Engineer: The target is a PIN domain-containing protein: MNEERYLLDNNALSHLTAPQRSSTFFYDRCHLPSEIVYEAQGYPDANEFKNVEYPTTSRVLSHLSAVMATVPADDISLVNLYSNKGAADPMLIACALDGMEEAASHLWGPTWVVVSNDHAVRAKATELGVESCTREEFLAKTKDQWK

The starting antibody Fv, numbered sequentially along each chain, is: VH: EVQLVESGGGLVQPGGSLRLSCAASGFTSPFRRDNWVRQAPGKGLEWVGEIKSEVFGGTTHYAESVKGRFTISRDDSKNSLYLQMNSLKTEDTAVYYCARIQPNEKTPDGRQAYGLPWGQGTTVTVSS VL: DIVMTQTPLSLSVTPGQPASISCKSSQSLVHSSGYTHLNWVLQKPGQSPQRLIYEVSNRFSGVPDRFSGSGSGTDFTLKISRVEAEDVGVYYCMQNLDGWTFGQGTKLEIK

Analyst: All structures and outcomes here are computed predictions, untested by experiment.

Engineer: With H: and L: marking the binder's heavy and light chains, and target residues unprefixed, is H:F56Y a gain-of-affinity swap?

Analyst: No, predicted affinity is about unchanged. In CDR-H2, phenylalanine rests against H63, M100 and E101. Tyrosine keeps those contacts, reaches L97 and hydrogen-bonds to the E101 backbone, while H:R32 bonds to the L128 backbone. These additions bring no clear benefit, so the starting design remains the parent.

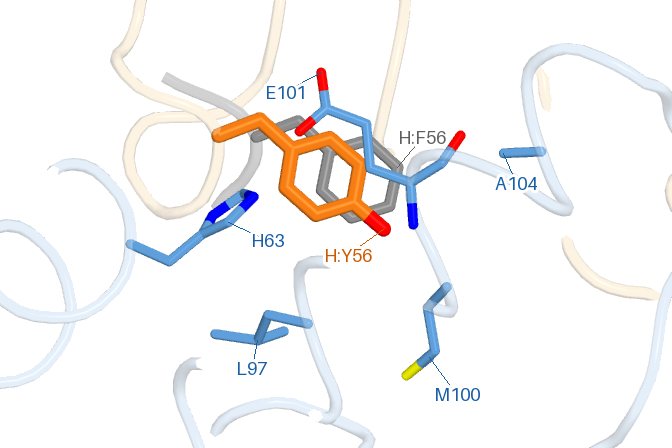
H:F56Y beside target H63, L97, M100 and E101, with the old side chain gray, the new one orange and target residues blue. Dashes in these pictures mark polar contacts in a single prediction; the text goes by what most predictions agree on, which may be fewer bonds.

Engineer: What does H:D109N do to binding?

Analyst: Nothing notable; predicted binding holds steady. This CDR-H3 aspartate lies against the similarly charged E3, and their backbones share a hydrogen bond. Asparagine keeps the contact and removes the charge, but that is not enough to displace this parent.

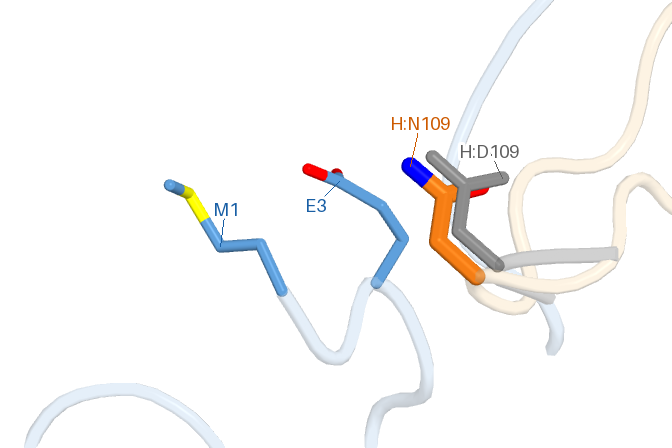
H:D109N beside target M1 and E3.

Engineer: Describe the binding consequence of L:Y54I.

Analyst: None, as modelled. The framework tyrosine leans on L107 and W108, whereas isoleucine only grazes them and H106. Elsewhere, H:R32 gains hydrogen bonds to the L128 and G129 backbones, which may offset the looser packing. The parent stays.

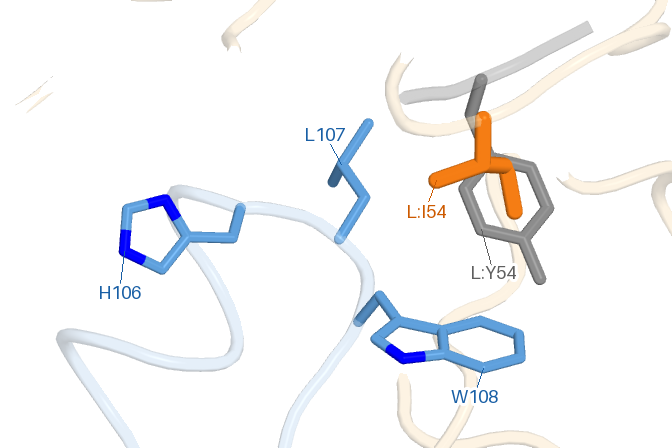
L:Y54I with target H106, L107 and W108.

Engineer: Gain, loss or no change from H:A113L?

Analyst: A predicted gain, and this variant becomes the parent. Alanine in CDR-H3 sits against W108, while leucine only brushes L107 and W108. H:R32 gains a hydrogen bond to the L128 backbone, and L:N96 loses its bond to the S105 backbone. These contacts do not readily explain the improvement.

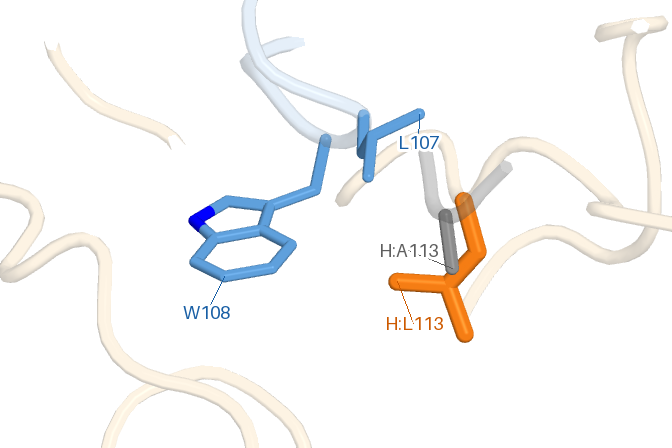
H:A113L near target L107 and W108.

Engineer: Classify binding with L:T36V as increased, decreased or unchanged.

Analyst: Unchanged in the prediction, so the swap is not kept. The CDR-L1 threonine hardly reaches W108, and the similarly shaped valine makes no lasting target contact. The bond from L:N96 to the S105 backbone returns without evident benefit.

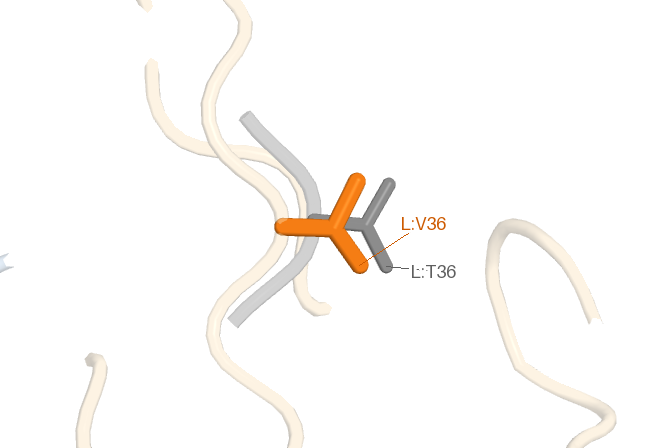
L:T36V, with the old binder overlaid on the new pose and no target residue near enough to draw.

Engineer: Weaker or stronger: the binder with H:K106R?

Analyst: Neither, by prediction. At this CDR-H3 position, lysine and arginine each form salt bridges with E4 and E131 and lie against T111. Either long, positive side chain seems to suit this acidic patch. L:N96 again recovers its bond to S105, and the parent keeps lysine.

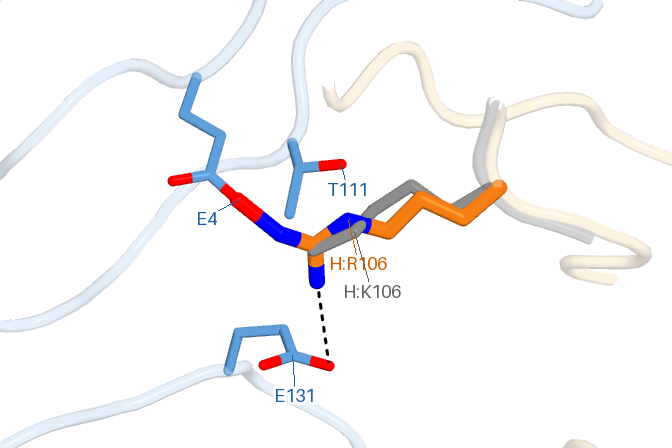
H:K106R among target E4, T111 and E131.

Engineer: Is H:Q112G a gain-of-affinity swap?

Analyst: No, it reduces predicted affinity and is dropped. Both residues make the same main-chain hydrogen bond from CDR-H3 to G109, so the contacts do not account for the loss. Glycine may make the loop more flexible and thus costlier to hold in its bound shape.

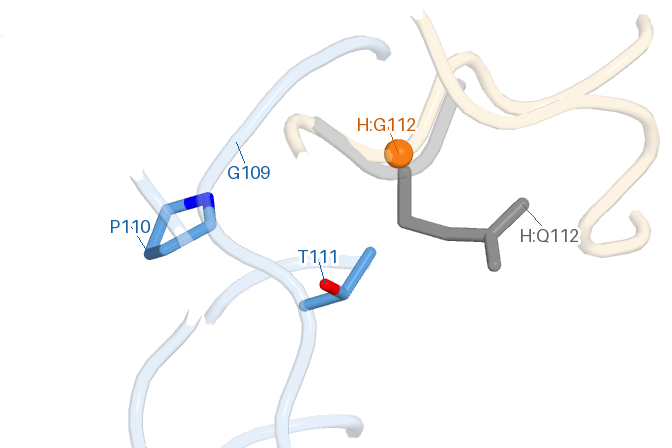
H:Q112G alongside target G109, P110 and T111.

Engineer: What does L:Y35I do to binding?

Analyst: It greatly weakens predicted binding. In the parent, this CDR-L1 tyrosine hydrogen-bonds to E3 and rests on W108 and G109. The isoleucine variant cannot be placed reliably on the target, so its contacts are unknown. A shorter, branched side chain with no polar group plausibly cannot do the same job. Tyrosine stays.

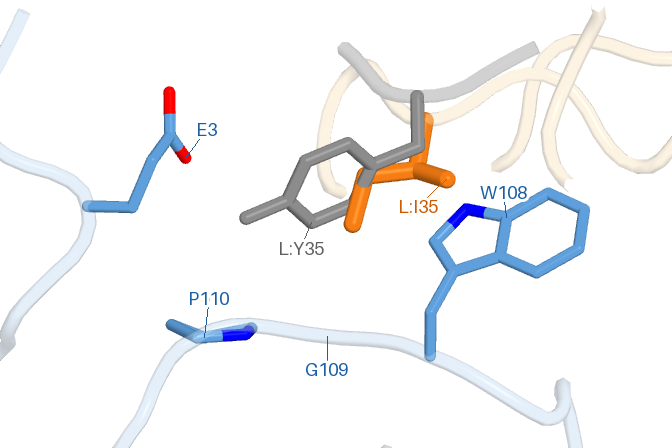
L:Y35I overlaid on the parent's pose, with target E3, W108, G109 and P110.

Engineer: What is the consequence of H:D109N on the parent carrying H:A113L?

Analyst: Improvement, as computed, making this the new parent. Asparagine keeps the backbone bond to E3, removes the like-charge pairing and now lies against M1. H:R33 bonds to the E101 backbone and H:K52 settles against E101, while H:R32 loses its bond to L128. Charge relief may help, but the same swap is neutral in the starting design, so its value appears to depend on the surrounding loop.

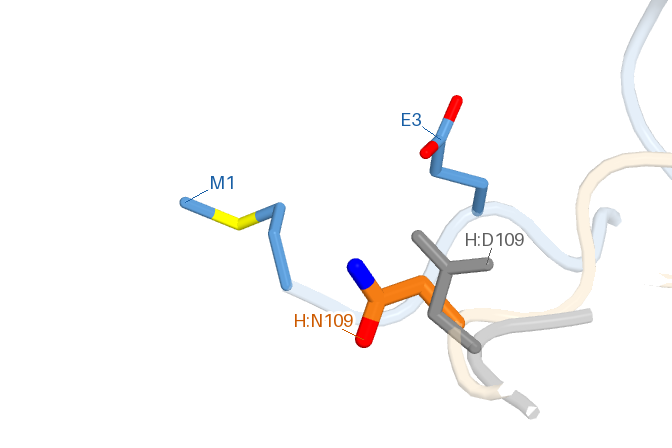
H:D109N with target M1 and E3.

Engineer: Gain, loss or no change from H:K52R?

Analyst: No predicted change. Arginine in CDR-H2 reproduces lysine's packing and salt bridge with E101, suggesting that either positive residue serves. The H:R33 bond to E101 and a contact between L:W100 and L107 disappear at little apparent cost. The parent stands.

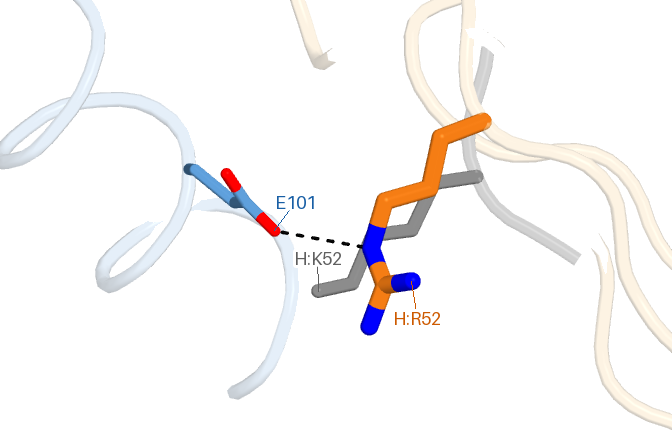
H:K52R next to target E101.

Engineer: Is binding increased, decreased or unchanged with L:Y35V?

Analyst: Decreased, in the prediction, so the parent is retained. Tyrosine bonds to E3 and covers W108, G109 and P110, whereas valine reaches only H106. Nearby contacts shift: L:H37 and L:E55 gain hydrogen bonds to H106 and W108 respectively, and L:Y54 meets L107, but some contacts with E101 and E102 go. The gains apparently cannot make up for the losses.

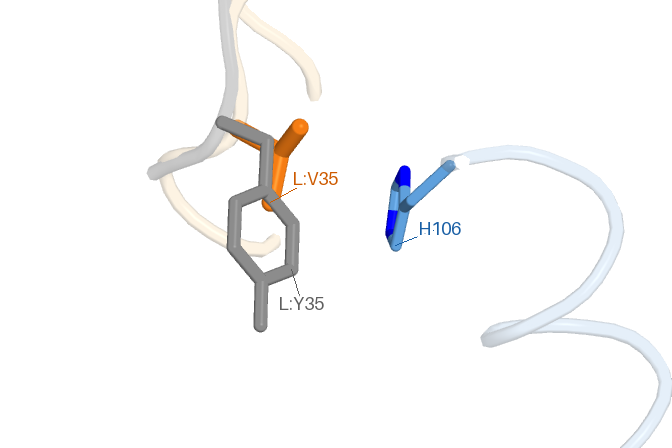
L:Y35V near target H106, with the old binder overlaid on the new pose.

Engineer: Weaker or stronger: the binder with L:Y35R?

Analyst: Neither, as modelled, and the parent keeps tyrosine. Arginine gives up the E3 bond but lies along H106 and W108 and hydrogen-bonds to the W108 backbone. L:H37 and L:Y54 gain contacts while H:R33 loses its hold on E101 and A104. Set beside isoleucine and valine, this suggests that the position needs reach and a hydrogen-bonding tip, with or without a ring.

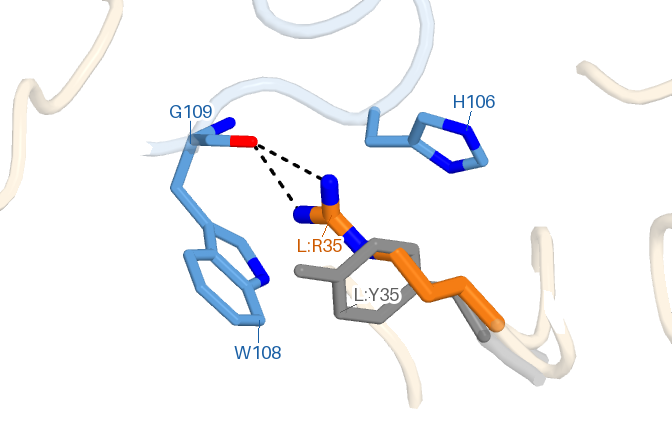
L:Y35R near target H106, W108 and G109, with the old binder overlaid on the new pose.

Engineer: Is H:Y114V a gain-of-affinity swap?

Analyst: No, predicted affinity falls sharply, and the swap is discarded. This CDR-H3 tyrosine nestles against A103, A104 and L107, and its backbone bonds to that of L107. With valine, no dependable arrangement of the complex emerges. Valine is probably too small to cover this nonpolar surface.

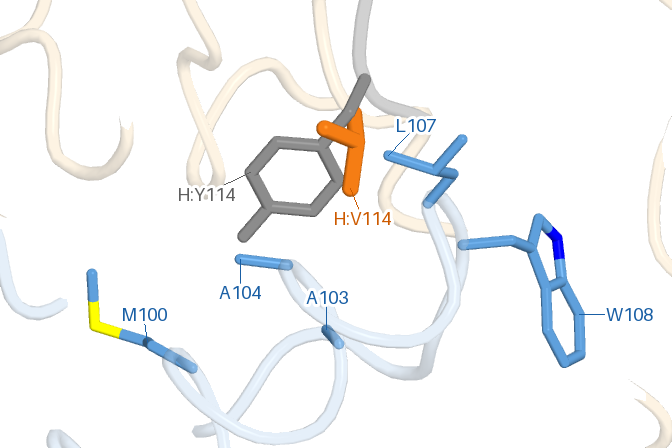
H:Y114V with target M100, A103, A104 and L107.

Engineer: What does H:F31V do to binding?

Analyst: It strengthens predicted binding by a large margin, and the variant becomes the parent. The CDR-H1 phenylalanine has no stable target contact, whereas valine fits against M100. H:P30 now meets L128 and G129, and H:V55 meets L128, although H:R33 loses its contacts with E101 and A104 and H:K52 its packing against E101. The smaller side chain may let the neighbouring loops settle onto this hydrophobic patch.

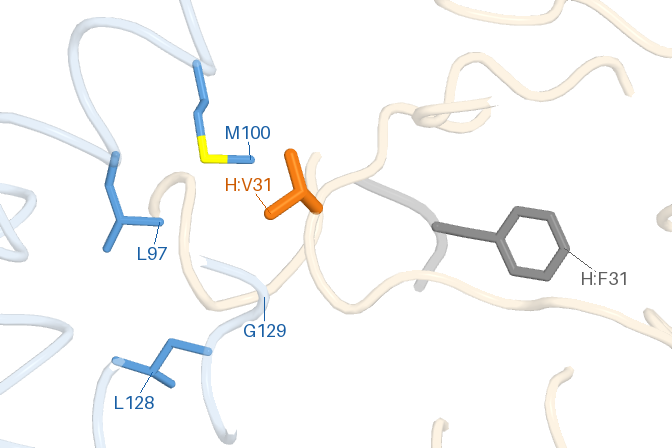
H:F31V with target L97, M100, L128 and G129, the old binder overlaid on the new pose.

Engineer: Describe the binding consequence of L:Y54V.

Analyst: Decline, by prediction, so tyrosine stays. Valine still touches L107 and W108, but hydrogen bonds from H:N109 to E3 and from H:Y114 to the M100 backbone are lost. The cost may therefore be indirect. Isoleucine is tolerated here in the starting design, so either valine's smaller size or the different parent could matter.

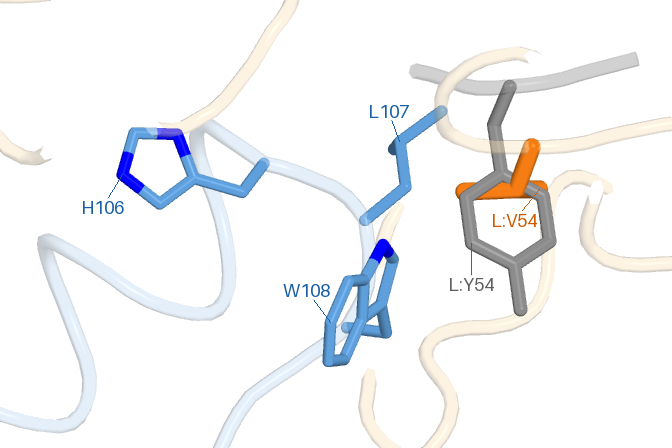
L:Y54V beside target H106, L107 and W108.

Engineer: Gain, loss or no change from L:N96H?

Analyst: No change in computed binding. Histidine in CDR-L3 preserves asparagine's hydrogen bond to the S105 backbone and adds contact with H106 and L107. The extra packing gives no clear advantage, and the swap is not carried forward.

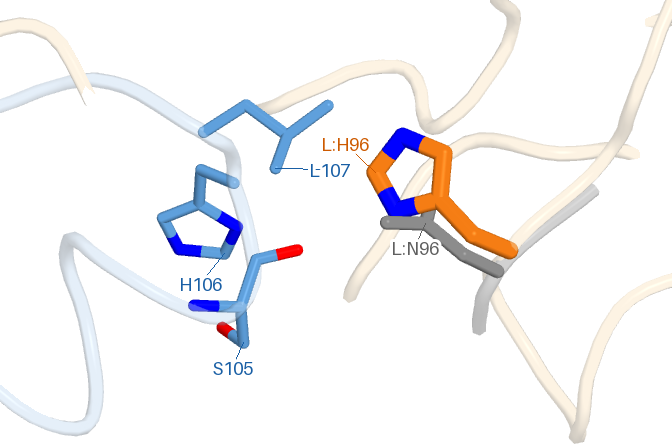
L:N96H beside target S105, H106 and L107.

Engineer: Which design is best overall?

Analyst: The one with H:F31V+H:D109N+H:A113L, which has a confidently modelled interface and is predicted to bind far better than the start: VH: EVQLVESGGGLVQPGGSLRLSCAASGFTSPVRRDNWVRQAPGKGLEWVGEIKSEVFGGTTHYAESVKGRFTISRDDSKNSLYLQMNSLKTEDTAVYYCARIQPNEKTPNGRQLYGLPWGQGTTVTVSS VL: DIVMTQTPLSLSVTPGQPASISCKSSQSLVHSSGYTHLNWVLQKPGQSPQRLIYEVSNRFSGVPDRFSGSGSGTDFTLKISRVEAEDVGVYYCMQNLDGWTFGQGTKLEIK

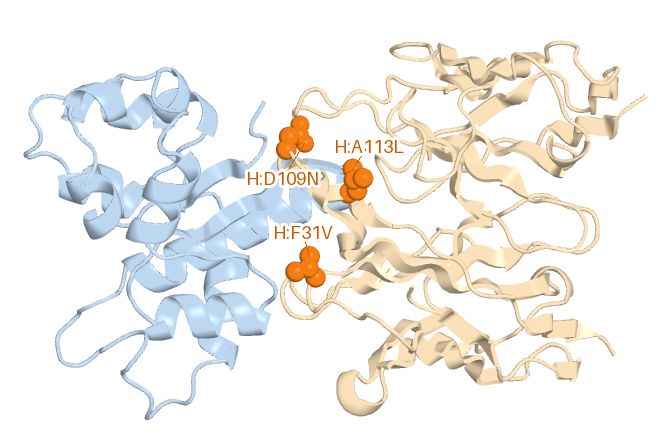
The whole final complex, with the target pale blue, the binder pale orange and the side chains of H:F31V+H:D109N+H:A113L as orange spheres.

Engineer: What does this target want from a binder?

Analyst: The predictions favor covering the target's A103 to W108 stretch with large side chains: tyrosine at H:114, tyrosine or arginine at L:35, and tyrosine over valine at L:54. CDR-H3 adds main-chain hydrogen bonds to E3, L107, G109 and T111, and does better with glutamine than glycine at H:112.

They also favor a compact hydrophobic valine at H:31 against M100, leucine at H:113 and, with that leucine present, neutral asparagine at H:109 beside E3. Lysine or arginine serves at H:52 facing E101 and at H:106 facing E4 and E131.

They disfavor short, branched replacements at L:35 and H:114 and a bulky ring at H:31. Extra contacts alone, as at H:56 or L:96, need not improve predicted binding.